# Substitutions in a minibinder against a Minwuia DUF3572 protein

Target, a DUF3572 domain-containing protein from Minwuia sp. (possibly a single domain of it): MRDERPTIMALNAVQHIAADEHLLSAFVQQAGVTPAEVRDRIMEPEFQAGVMDFIMGDEQLALDFCAAFGHPPESLKAVRRALPGAGTEYY

Starting minibinder, 86 residues: MREAIFRFLRFLFRNAGRVFRELRRIKRHHHHGDDERLEILLEILIRFLPFAEATFERYEDILPPEEKRFIRRRMRRVRRQIREVA

This is the structural model for those sequences.
Amino acid sequence: MRDERPTIMALNAVQHIAADEHLLSAFVQQAGVTPAEVRDRIMEPEFQAGVMDFIMGDEQLALDFCAAFGHPPESLKAVRRALPGAGTEYY
Amino acid sequence: MREAIFRFLRFLFRNAGRVFRELRRIKRHHHHGDDERLEILLEILIRFLPFAEATFERYEDILPPEEKRFIRRRMRRVRRQIREVA
């Protein structure tokens, strides 16, 4: 049975970012993409990893996201580990 | 297992509803610069429906009738929402 949770959380993260024009602008600038690429690449696991890195790179943003979508903050690391290019550090 | 499946489907519908409300909010106050955000949000809303449909089709036989009715109503709602904002 395939676990869809990482995909769903990444879609929630894109939604959170896209709902705020300033946040979307910051993300596309950091990731070096266009808004059209966000739409077109939304299902790519490597793209989703970049979205999660953006969210997790700012503590207040990560907390705001988790509160808005009802995710435990500790679940962010688990989702990131399920996506490509995850770090090898243990926490 | 049955409870986890129903919880997952409710989670998907909650997420779809949240995306739809955000789409409507932006369209109501639409400015020229909003088209890209609307396209991204619409793509997300469209993607939630196949997840719900596939999960329901896979597991409907083990769900009680009241849960099946709830899920079918919610899927119809999401389809209407997509048509409304597409």

The site was mostly helical, with hydrophobic target residues such as Ile8, Leu11, Val14, Leu24 and Ile42 lying among the polar Glu4, Asn12, Gln15, Glu21 and Arg39. Binder helix 1 ran past target Ile8, Asn12 and Ala19, while helix 2 stretched from target Pro35 to Met1.

All structures and changes in binding described here came from computation, not experiment. Each mutant was built on the best design up to that point, called the template, and compared with it.

## I44V

In the presence of I44V, predicted binding appeared essentially unaffected. Binder Ile44, on helix 2, had rested against target Val14, Gln15 and Ile42, whereas valine met Leu11 and Val14. The smaller branched side chain apparently found equivalent hydrophobic packing, and the template kept isoleucine.

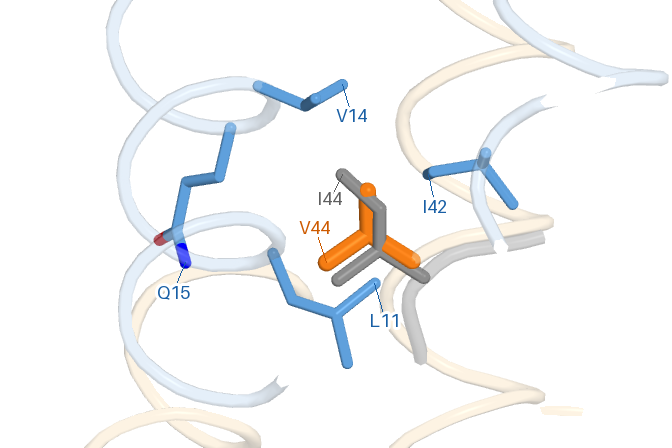
I44V beside target Leu11, Val14, Gln15 and Ile42, with the old side chain gray, the new one orange and target residues blue. Only one of the repeated predictions is pictured each time, with dashes for its possible hydrogen bonds; a bond that most other predictions lack is treated as absent in the text.

## R37F and R47A

The predicted affinity of the R37F/R47A mutant came out far behind the template's. On helix 2, binder Arg37 had hydrogen-bonded to the backbone of target Ala18 and Ala19. Phenylalanine preserved the packing against target Glu21 and Leu24 but could not make those bonds. Binder position 47 exchanged target Met43 for Arg39, and the pose shifted, taking binder Phe11 and Leu12 off target Ile8. The lost hydrogen bonds were a plausible cause, though the two substitutions were not separated. Neither was kept.

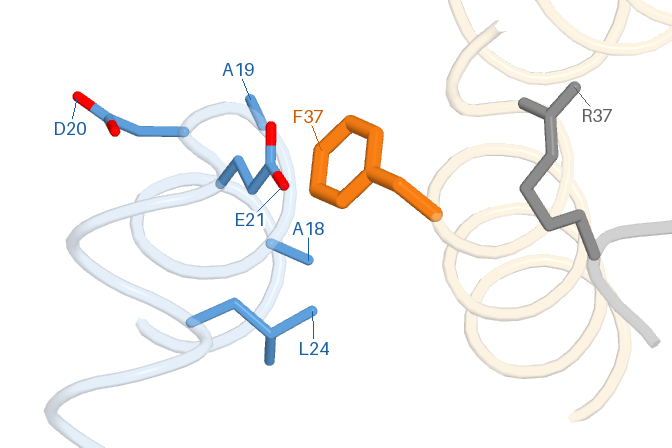
R37F near target Ala18, Ala19, Glu21 and Leu24, with the old binder laid onto the new pose.

## R58L

With R58L made, binding was expected to be poorer. Binder Arg58, on helix 2, had only grazed target Met1, and leucine made no lasting contact. So small a difference did not explain the decline. Arginine stayed.

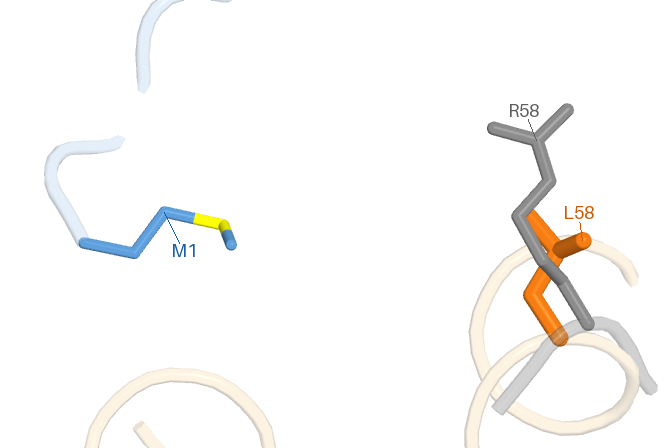
R58L beside target Met1.

## F8Y

F8Y on the binder moved predicted binding up relative to the template. Binder Phe8, on helix 1, had scarcely reached target Glu4, while tyrosine settled against Met1. A ring with a polar tip may have suited this end of the site better. The mutant became the template.

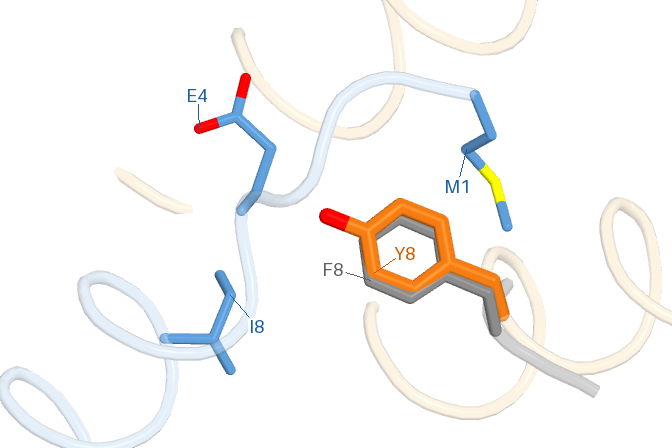
F8Y with target Met1, Glu4 and Ile8.

## L12S

In the presence of L12S, modelled binding appeared greatly diminished. Binder Leu12, on helix 1, had packed against target Ile8, which serine only brushed. Binder Phe11 also lost Ile8, and Tyr8 moved onto it from target Met1. A new salt bridge between binder Arg58 and target Glu4 did not compensate. Serine was probably too small and polar to cover Ile8, and leucine was retained.

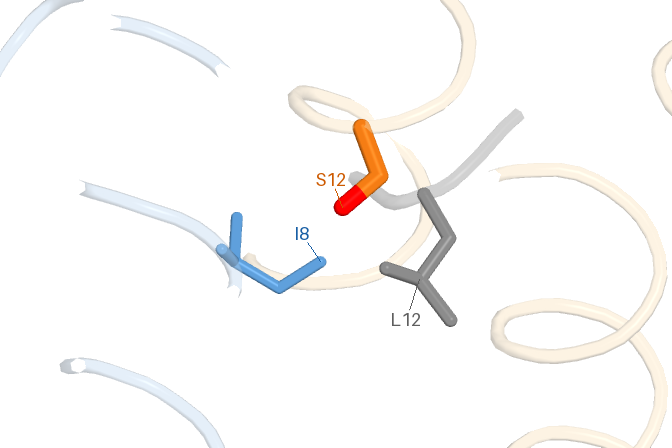
L12S next to target Ile8.

## E22V and I44H

Set against the template, the E22V/I44H mutant came out far behind in predicted affinity. Binder Glu22, on helix 1, had lain against target Ala19, and binder Ile44 against Val14, Gln15 and Ile42. The mutant could not be placed reliably on the target, so its contacts were unknown. A polar imidazole may have fitted badly in the largely hydrophobic space around position 44, but E22V could also have contributed. Both were dropped.

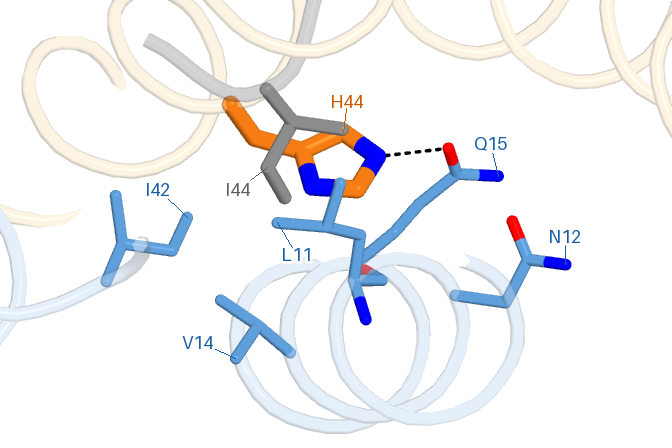
I44H among target Leu11, Asn12, Val14, Gln15 and Ile42.

## Y8H and R18S

With Y8H and R18S made together, binding was expected to be better. Binder His8 kept the contact with target Met1 and added a hydrogen bond to Glu4. Further along helix 1, Arg18 had bonded to the backbone of target Ala68 and leaned on Phe69, whereas serine bonded to target Gln15. The new polar contacts may have outweighed the losses, which included binder Phe48 leaving target Ile8 and binder Phe51 leaving Ile8 and Met43. The gain belonged to the pair, and both entered the template.

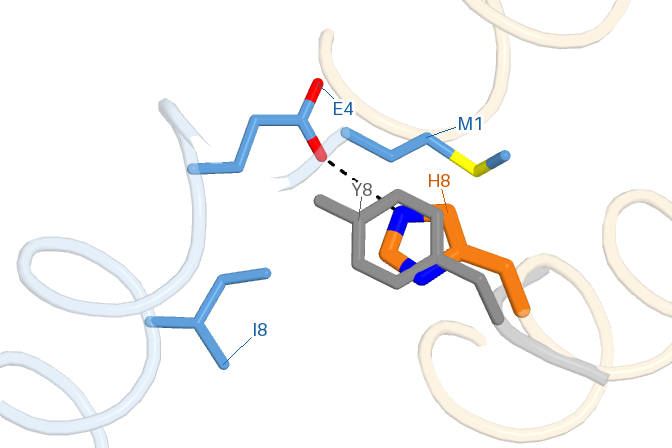
Y8H with target Met1, Glu4 and Ile8.

## I44A and F51M

I44A with F51M, both on binder helix 2, sent predicted binding sharply down. Ala44 still reached target Val14 and Gln15, but not Leu11 or Ile42, which isoleucine had touched in this template. Met51 kept phenylalanine's contacts with target Glu4 and Thr7 and added Ile8. The hydrogen bonds from binder His8 and Ser18 disappeared. The contacts suggested underpacking at position 44, although this mutant alone could not establish that. The template stood.

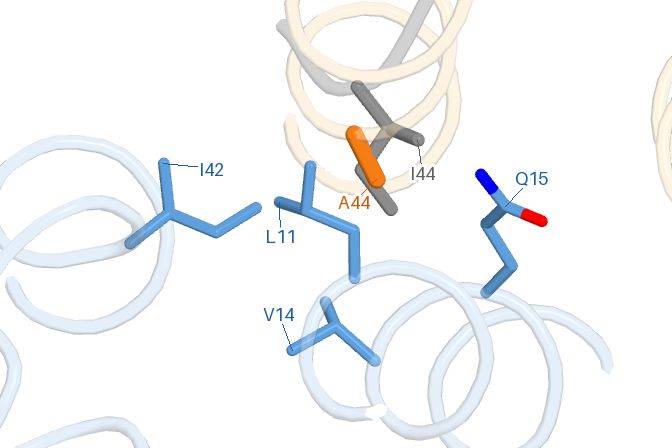
I44A with target Leu11, Val14, Gln15 and Ile42.

## L12F and F51L

In the presence of L12F and F51L, computed binding appeared much weaker. Unlike leucine, binder Phe12 held no stable contact with target Ile8, and binder Leu51 kept target Glu4 but lost Thr7. Binder His8 also came away from target Met1 and Glu4, and Phe11 from target Ile8. Taken with L12S, this hinted that position 12 needed leucine's shape as well as its hydrophobicity, though F51L clouded the inference. Neither was adopted.

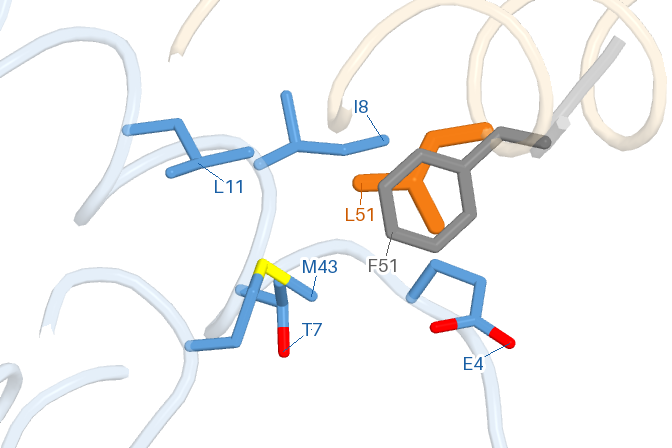
F51L with target Glu4, Thr7, Ile8, Leu11 and Met43.

## H8M

The predicted affinity of the H8M mutant came out behind the template's. Methionine still lay against target Met1 but offered no side-chain donor for Glu4, and binder Asn15 also lost its hydrogen bond to target Asn12. Packing alone seemed unable to replace histidine's polar contact, so His8 remained.

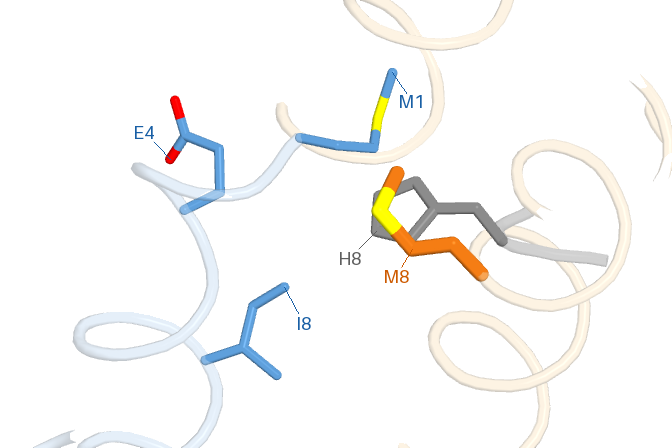
H8M beside target Met1, Glu4 and Ile8.

## I5Y and F51A

With I5Y and F51A made, binding was expected to be far poorer. Binder Ile5, on helix 1, had only skimmed target Met1, and tyrosine found no consistent partner. Binder Phe51 had packed against target Glu4 and Thr7, while alanine hardly reached Glu4. Binder His8 lost target Met1 and Glu4, and Ile44 lost target Leu11. Removing bulk at position 51 may have loosened this end of the interface, though I5Y could not be excluded. Both were discarded.

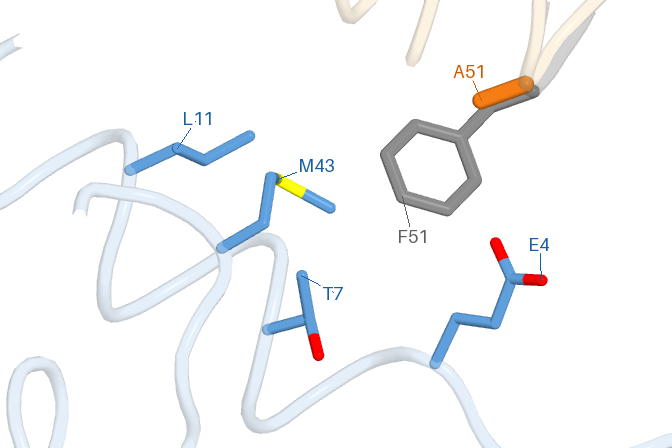
F51A with target Glu4, Thr7, Leu11 and Met43.

## F51M

F51M alone moved predicted binding up from the template. Where phenylalanine had met target Glu4 and Thr7, methionine met Glu4 and Ile8. Binder Phe48 regained target Ile8 as well, although binder Ile40 lost target Arg39. The flexible side chain probably allowed closer hydrophobic packing around Ile8. F51M was carried forward, and its result pointed to I44A as the damaging member of the earlier pair.

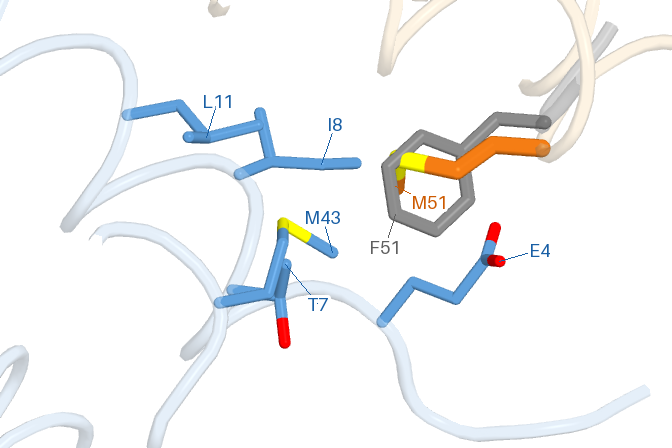
F51M with target Glu4, Thr7, Ile8, Leu11 and Met43.

## R37E

In the presence of R37E, predicted binding appeared severely diminished. Binder Arg37 had bonded to the backbone of target Ala18 and Ala19 and lain along Ala18, Glu21 and Leu24. With glutamate, no trustworthy binding arrangement emerged. A carboxylate cannot donate hydrogen bonds to backbone carbonyls, and target Glu21 may have repelled it. As phenylalanine also lacked a donor, both replacements suggested that those bonds mattered. Arginine was kept.

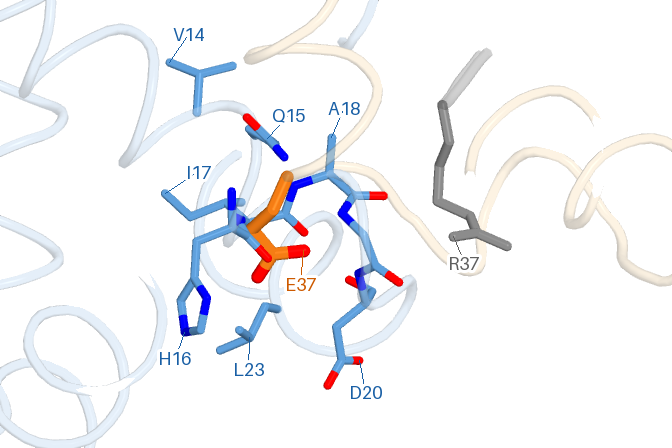
R37E near target Gln15, Ala18, Ala19 and Asp20, with the mutant laid onto the earlier design's pose.

## H31G and I44V

The H31G/I44V mutant came out about even with the template in predicted affinity. Binder position 31, in a loop, had no persistent target contact as either residue. Val44 held target Leu11 and Val14 while giving up Gln15 and Ile42. Nearby, binder Glu39 and Ile40 picked up target Arg39, and binder Glu43 picked up Ile42. Valine again seemed tolerated, but the template was left unchanged.

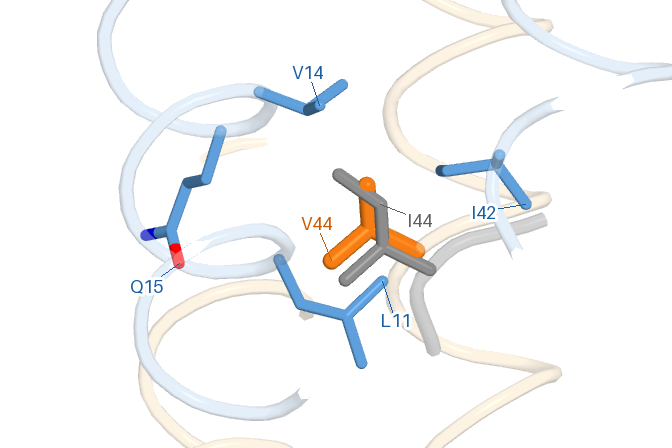
I44V with target Leu11, Val14, Gln15 and Ile42.

## H32P and E60Q

With H32P and E60Q made, binding was expected to be comparable. Neither binder position, 32 in the loop or 60 on helix 2, engaged the target steadily before or after, which probably explained the indifference. Binder Glu39 and Ile40 gained target Arg39, while Ile44 lost target Leu11. The pair was not taken up.

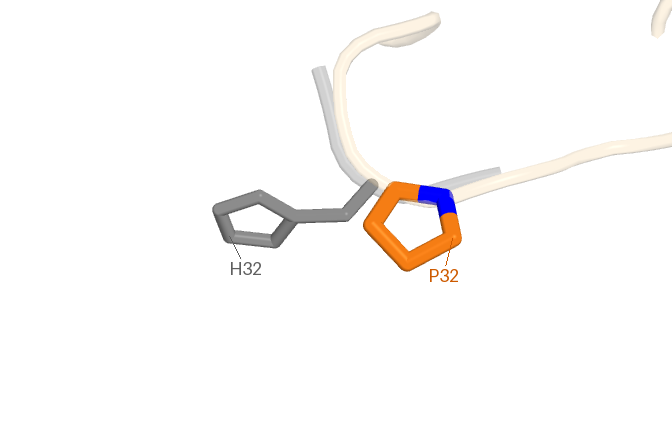
H32P, with no target residue close enough to be drawn.

## M51D

M51D on the binder brought predicted binding far below the template's. Methionine had packed against target Glu4 and Ile8, but aspartate kept neither contact, and binder Phe48 lost Ile8 too. A short, charged side chain was probably a poor cover for Ile8 and may have been repelled by Glu4. Methionine stayed.

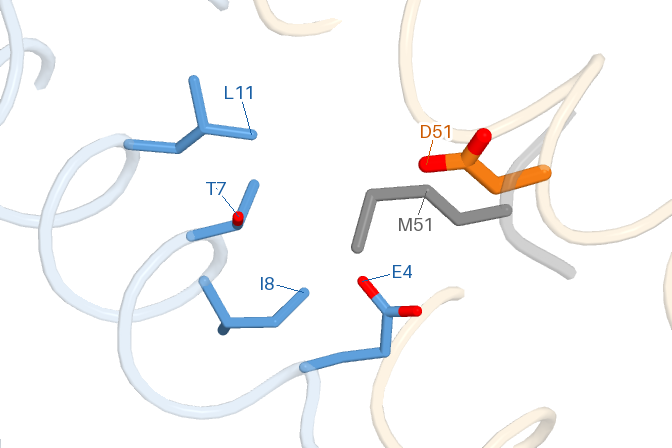
M51D with target Glu4, Thr7, Ile8 and Leu11.

## The design with F8H, R18S and F51M

The best design overall carried F8H (reached through tyrosine), R18S and F51M. It was predicted to bind far better than the starting design, and its interface was modelled with confidence.

Final sequence: MREAIFRHLRFLFRNAGSVFRELRRIKRHHHHGDDERLEILLEILIRFLPMAEATFERYEDILPPEEKRFIRRRMRRVRRQIREVA

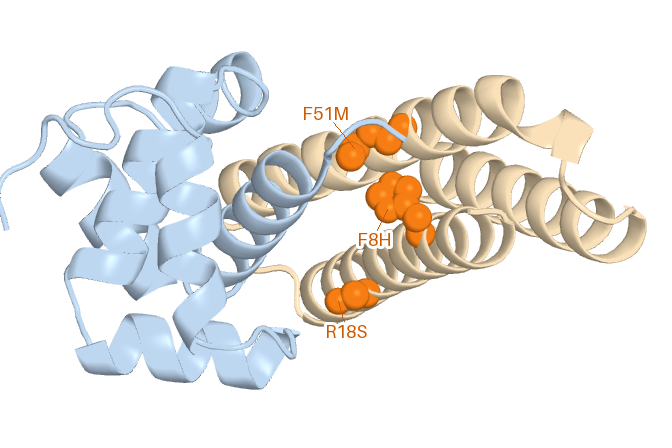
The whole final complex, with the target pale blue, the binder pale orange and side chains that differ from the start as orange spheres.

## What the predictions favored

The predictions favored well-fitted hydrophobic side chains along the target helix bearing Ile8, Leu11 and Val14. Target Ile8 was best served by leucine at binder position 12 and methionine at 51, alongside binder Phe11 and Phe48. Position 44 suited a branched aliphatic residue, either isoleucine or valine. Binder Ile40 and Leu41 extended the packing, although, like Phe11 and Phe48, they were never varied.

Hydrogen-bond donors were preferred at both ends of this strip: arginine at binder position 37 for the backbone of target Ala18 and Ala19, and histidine at 8 for target Glu4. Serine at 18 bonded to target Gln15, but was only introduced together with His8.

The changes to avoid, on these predictions, were replacing binder Arg37 with a side chain that cannot donate hydrogen bonds, shrinking position 44 to alanine, and placing small polar or acidic residues at 12 or 51. Leucine at 58 was also disfavored, for unclear reasons. Phe12, His44, Leu51 and Ala51 were suspect, but appeared only in double mutants. The substitutions at binder positions 31, 32 and 60, away from the interface, made little predicted difference.